Researcher: The target is a RelE/ParE family toxin from a type II toxin-antitoxin system in Chromatiaceae, and the binder is a nanobody.

Target sequence: MRDLKKIRDRAVLAAVKLVLEQLETADTLEAIPELRKLAGASGFYRIKVGDYRIGLSISDGVLECVRCLHRRDIYKRFP

Starting nanobody: QVQLVESGGGLVQAGDSLRLSCAASGRGLISYAIGWFRQALGKEREFVAVIRWSGGSTYYTDSVKGRFTISRDNAKNTVYLQMNSLKPEDTAVYYCARTLAMFSGLTPDPADYWYWGQGTQVTVSS

Where is the site?

Modeller: It spans the target's N-terminal helices, the loop around D27 and the strand from V62 to C65. Numbering is sequential along each chain, with no antibody scheme. All structures and binding verdicts here come from prediction, not measurement. Each trial is compared with the reference, the best design so far.

Researcher: The first trial swaps nanobody I to K at position 30 in CDR1 and R to Y at position 98 in CDR3. What happens?

Modeller: I30 rests against target L23, E24 and L63, and R98 forms a salt bridge with target E24. The pair is predicted to bind far worse, so the start remains the reference. No reliable pose emerges, and neither swap can be blamed individually.

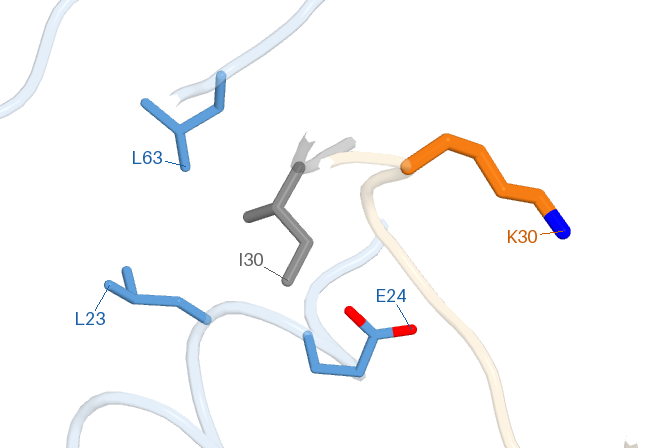
I to K at position 30 beside target L23, E24 and L63, with the old side chain gray, the new one orange and target residues blue. These views use one predicted model apiece and draw its polar contacts as dashes; the description keeps to bonds found in a majority of the models.

Researcher: What about L to R at position 29, in CDR1?

Modeller: The leucine lies along target A26, D27, T28 and L29, with a backbone hydrogen bond to target L63. The swap scores above the reference and is carried forward. Arginine keeps that bond and adds others to target E24 and the backbone of A26 and D27. Its hydrogen-bond donors probably suit this loop, outweighing the loss of the bridge from nanobody R98.

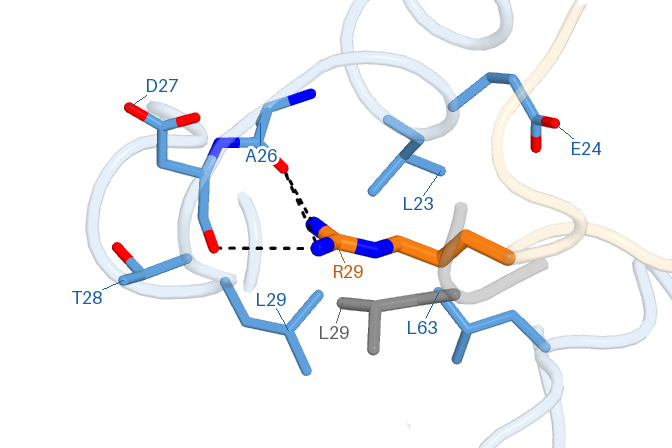
L to R at position 29, with target L23, E24, A26 to L29, and L63.

Researcher: And S to N at position 31, also in CDR1?

Modeller: The serine touches target E64 and bonds backbone to backbone with L63. Predicted binding is about the same, so serine stays. Asparagine adds contact with target V62 and a hydrogen bond to E64, which may merely replace bonds to water.

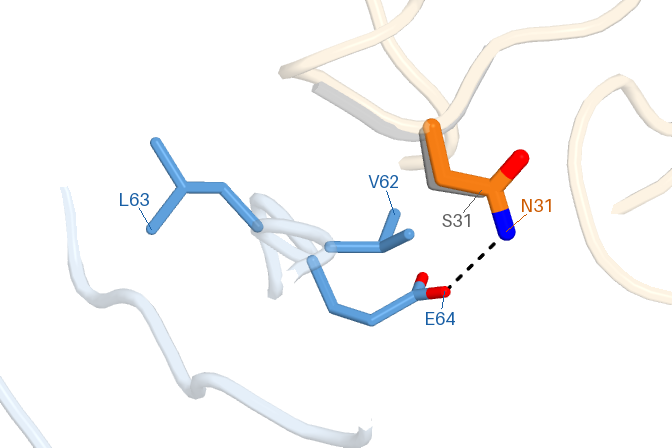
S to N at position 31, with target V62, L63 and E64.

Researcher: How does F to L at position 103, in CDR3, fare?

Modeller: The ring contacts target M1, L4 and C65 through C68. The variant scores level with the reference and is not kept. Leucine retains most of those neighbors and gains a backbone hydrogen bond with C65, suggesting that a ring is dispensable here.

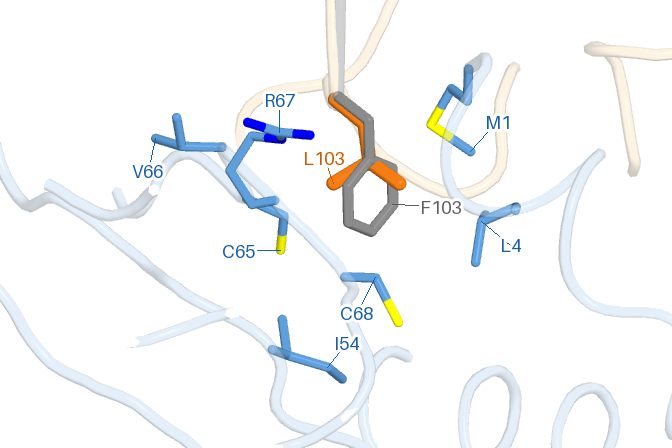
F to L at position 103, with target M1, L4, I54 and C65 to C68.

Researcher: What does T to V at position 99, in CDR3, do?

Modeller: The threonine touches target M1. The swap is predicted to destabilize the complex and is dropped. Valine makes no lasting contact, and nanobody W114 loses target L13. Since the two side chains are similar in shape, the hydroxyl may help organize the loop.

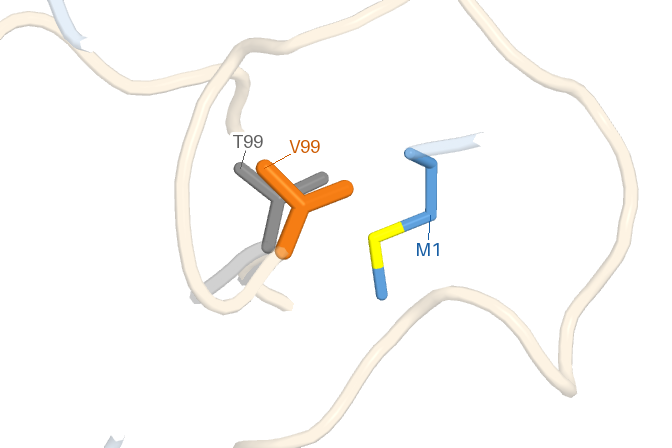
T to V at position 99, with target M1.

Researcher: And Y to L at position 115, in CDR3?

Modeller: The tyrosine lies against target K17 and E21 and hydrogen-bonds to E21. Leucine scores below the reference, so tyrosine remains. The new side chain has no steady hold on the target, probably for lack of reach and a hydroxyl, and nanobody W114 again loses target L13.

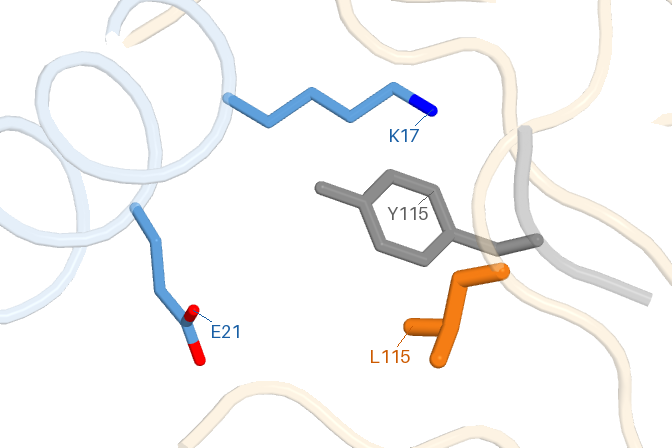
Y to L at position 115, with target K17 and E21.

Researcher: What about A to P at position 101, in CDR3?

Modeller: The alanine touches target C65. With proline the nanobody is predicted to bind better, and this becomes the reference. Proline sits against target L20 and E24, nanobody R98 regains its salt bridge, and nanobody M102 meets target L23 and L63, though CDR1 gives up some hydrogen bonds. Proline's restricted backbone may hold CDR3 in a shape that fits the helix.

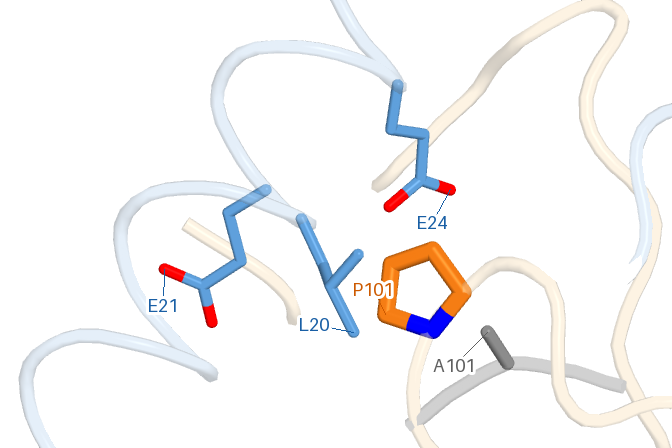
A to P at position 101, with target L20, E21 and E24 and the old binder overlaid on the new pose.

Researcher: Does G to E at position 28, in CDR1, change anything?

Modeller: The glycine has no consistent target contact. Predicted binding hardly moves, and the reference stands. Glutamate only grazes target G61 and V62, so its charge probably stays in solvent.

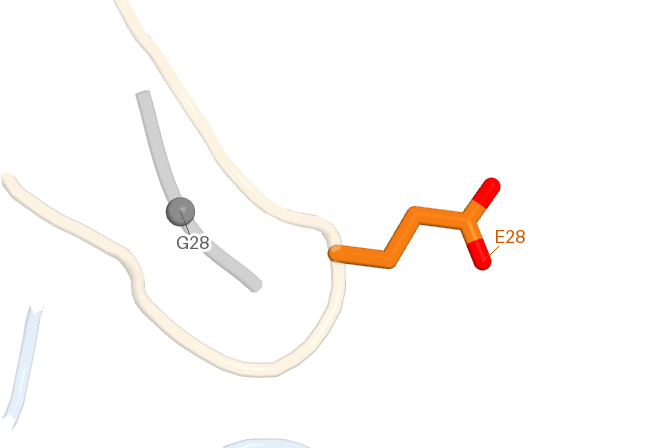
G to E at position 28, with the old binder overlaid on the new pose and no target residue near enough to draw.

Researcher: And I to G at position 30?

Modeller: The isoleucine now touches target E24. Glycine scores about even with it and is not adopted. It just brushes target L63, while nanobody P101 and M102 pick up target E21 and E24 respectively, perhaps compensating for the missing side chain.

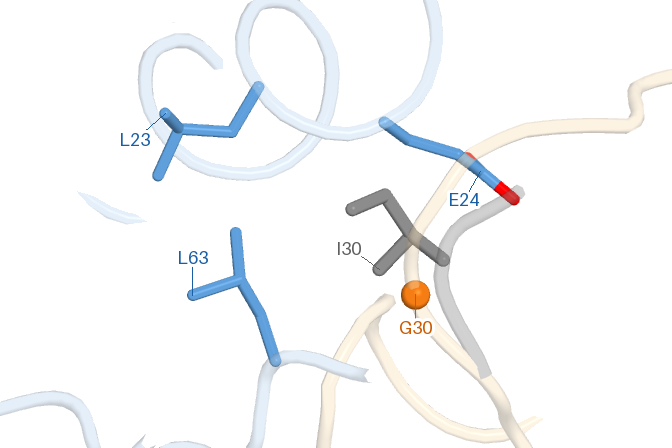
I to G at position 30, with target L23, E24 and L63.

Researcher: How about Y to I at position 115?

Modeller: The tyrosine still contacts target K17 and hydrogen-bonds to E21. Isoleucine is predicted to bind far worse and is discarded. Like leucine, it finds no stable contact, and nanobody W114 loses target L13. Hydrophobicity alone seems insufficient beside these charged residues.

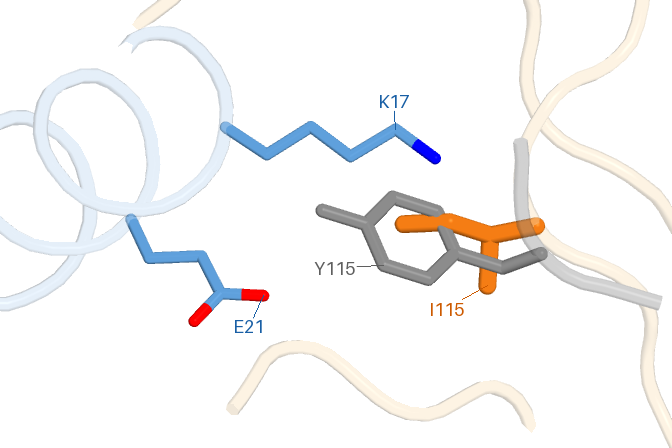
Y to I at position 115, with target K17 and E21.

Researcher: What comes of S to A at position 31?

Modeller: In this reference the serine only skims target V62. Alanine scores far below it, so serine stays. Alanine gains a backbone bond with target L63 and touches E64, while nanobody S104 loses its bond to E64 and W114 loses target L13. These shifts do not readily explain so large a drop.

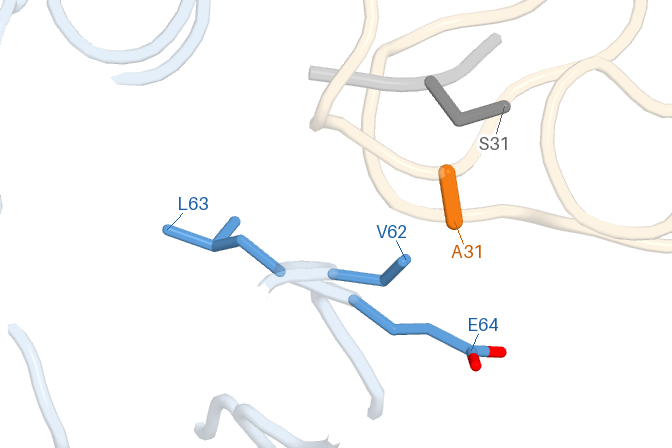
S to A at position 31, with target V62, L63 and E64.

Researcher: What about R to A at position 98 together with F to Y at position 103?

Modeller: The arginine bridges to target E24, and the phenylalanine nestles among target M1, L4, L20 and C65. The pair is predicted to destabilize the complex greatly, and neither swap is kept. Alanine has no steady contact, tyrosine lies by target L4 and K5, and nanobody P101 loses target L20. The lost charge or a hydroxyl in a hydrophobic patch could be responsible, but the trial cannot separate them.

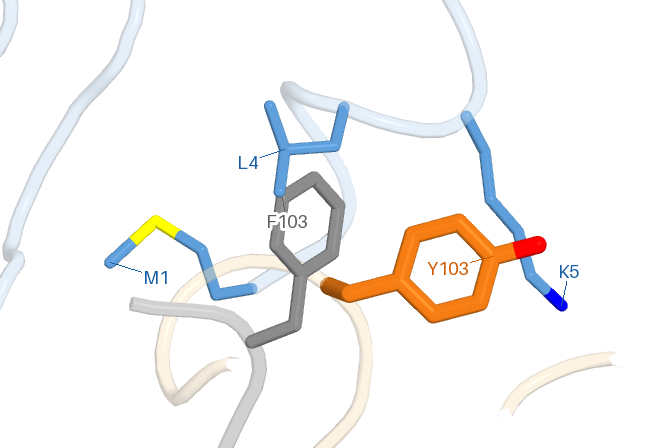
F to Y at position 103, with target M1, L4 and K5 and the old binder overlaid on the new pose.

Researcher: And P to L at position 101?

Modeller: The proline rests on target L20 and E24. Leucine scores far below the reference and is set aside. It contacts target L4, L20 and C65, while nanobody M102 loses target L23, L63 and E64. Extra bulk or a freer backbone probably rearranges the loop.

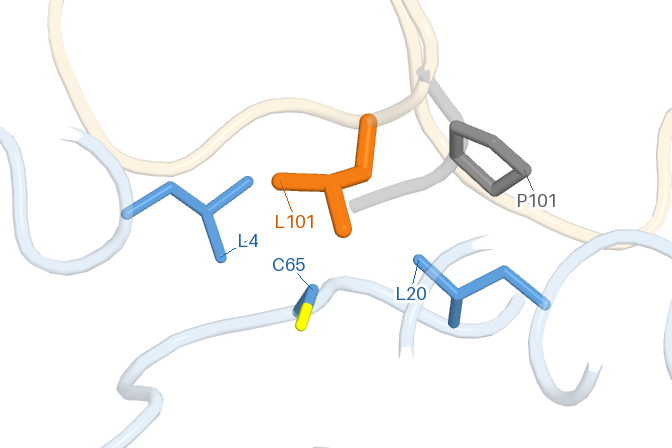
P to L at position 101, with target L4, L20 and C65 and the old binder overlaid on the new pose.

Researcher: How does D to Q at position 112, in CDR3, compare?

Modeller: The aspartate forms a salt bridge with target K5. Glutamine is predicted to bind worse, so aspartate is retained. A hydrogen bond to the backbone of target M1 takes the bridge's place, apparently a poor trade for the charge pairing.

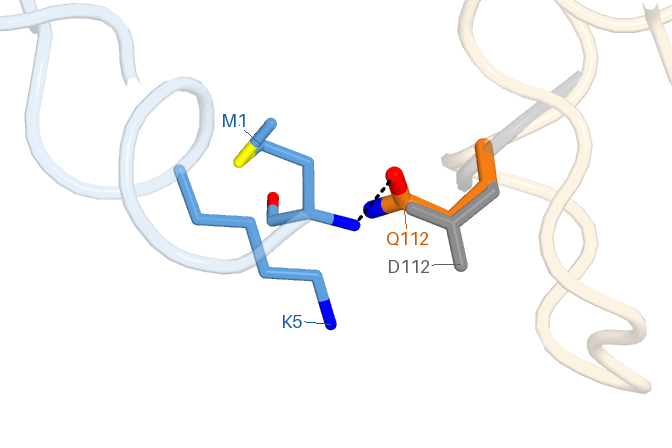
D to Q at position 112, with target M1 and K5.

Researcher: What about L to K at position 100, in CDR3?

Modeller: The leucine sits against target K17 and L20. Predicted binding is far worse with lysine, and the reference holds. Lysine touches target L4 instead, and nanobody W114 and Y115 lose target L13 and K17 respectively. A positive charge likely suits neither the hydrophobic L20 nor the like-charged K17.

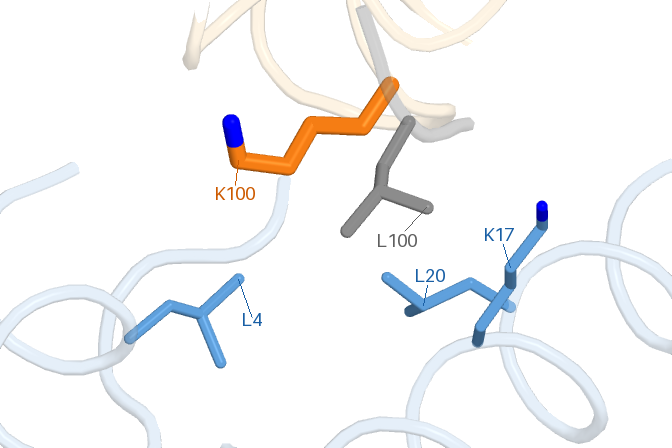
L to K at position 100, with target L4, K17 and L20.

Researcher: And W to F at position 114, in CDR3?

Modeller: The tryptophan covers target L13 and K17. The variant scores far below the reference and is not taken up. Phenylalanine scarcely reaches K17, which suggests that spanning this stretch of helix takes the larger ring system.

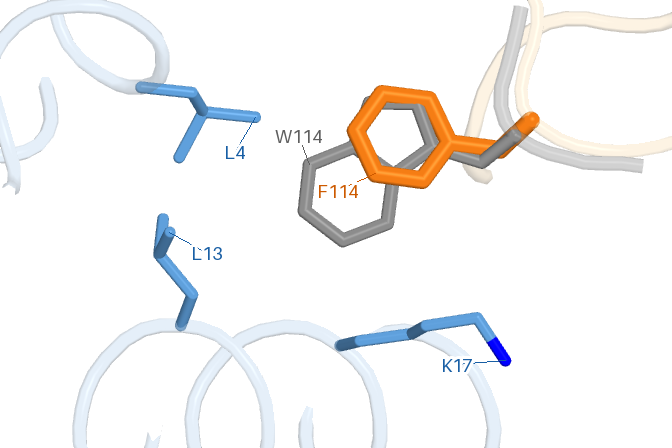
W to F at position 114, with target L4, L13 and K17.

Researcher: What happens with I to G at position 30 plus F to L at position 103?

Modeller: The isoleucine touches target E24, and the phenylalanine touches target M1, L4, L20 and C65. Together the swaps are predicted to stabilize the complex, giving a new reference. Glycine grazes target V62 and L63, leucine keeps M1 and C65, and nanobody R29 gains contact with target L23 and E24, including a backbone hydrogen bond to E24. Smaller side chains may let the loops settle closer. Each swap was neutral alone, leucine on an earlier reference, so the credit goes to the pair.

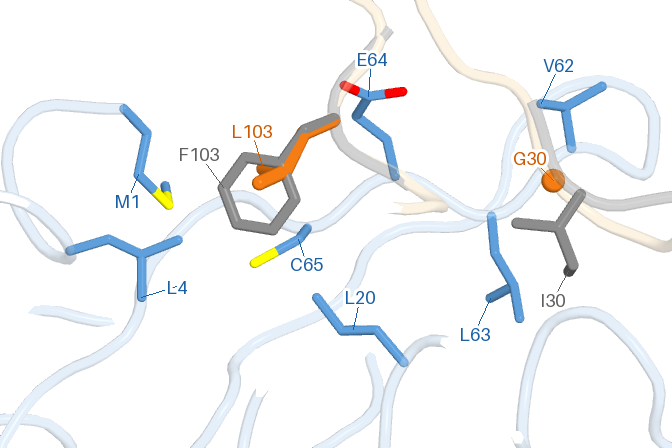
F to L at position 103 and I to G at position 30, with target M1, L4, L20 and V62 to C65.

Researcher: And P to V at position 101?

Modeller: The proline contacts target L20, E21 and E24. Valine is predicted to bind far worse, so proline stays. No trustworthy pose remains to inspect, but with leucine also faring poorly, proline's backbone constraint probably matters more than hydrophobicity.

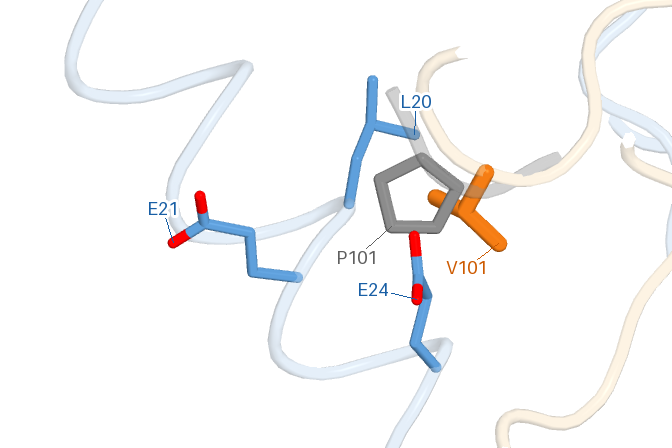
P to V at position 101, with target L20, E21 and E24.

Researcher: Which design is best overall?

Modeller: The one carrying L to R at position 29, I to G at position 30, A to P at position 101 and F to L at position 103. It scores far above the start, with a confidently predicted interface.

Final nanobody: QVQLVESGGGLVQAGDSLRLSCAASGRGRGSYAIGWFRQALGKEREFVAVIRWSGGSTYYTDSVKGRFTISRDNAKNTVYLQMNSLKPEDTAVYYCARTLPMLSGLTPDPADYWYWGQGTQVTVSS

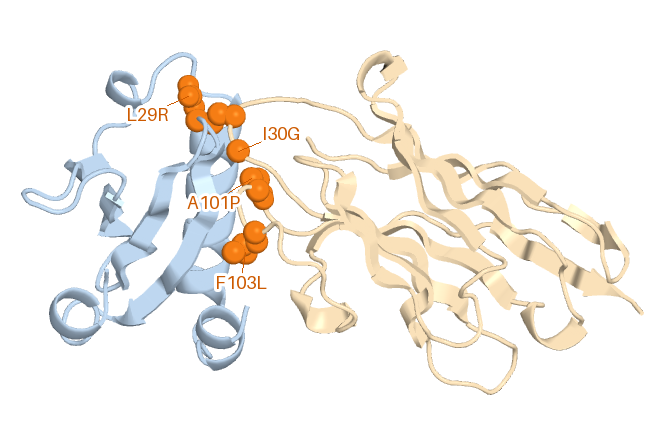
The whole final complex, with the target pale blue, the binder pale orange and side chains that differ from the start as orange spheres.

Researcher: What does this target want from a binder?

Modeller: In CDR3, the predictions favor leucine at 100 and proline at 101 against the target helix around L20, tryptophan at 114 over target L13 and K17, and tyrosine at 115 bonding to target E21. Nanobody D109 and D112 pair with target K5, R98 pairs with target E24, and M102 and S104 engage the target strand, though of these only D112 is tested alone. In CDR1, they favor arginine at 29 to hydrogen-bond with the target's backbone, and glycine at 30 when combined with leucine at 103.

They disfavor lysine at 100, leucine or valine at 101, a smaller ring at 114, aliphatic residues at 115 and a neutral amide at 112. They also argue against removing the hydroxyl at 31 or 99, although the reasons there are less clear.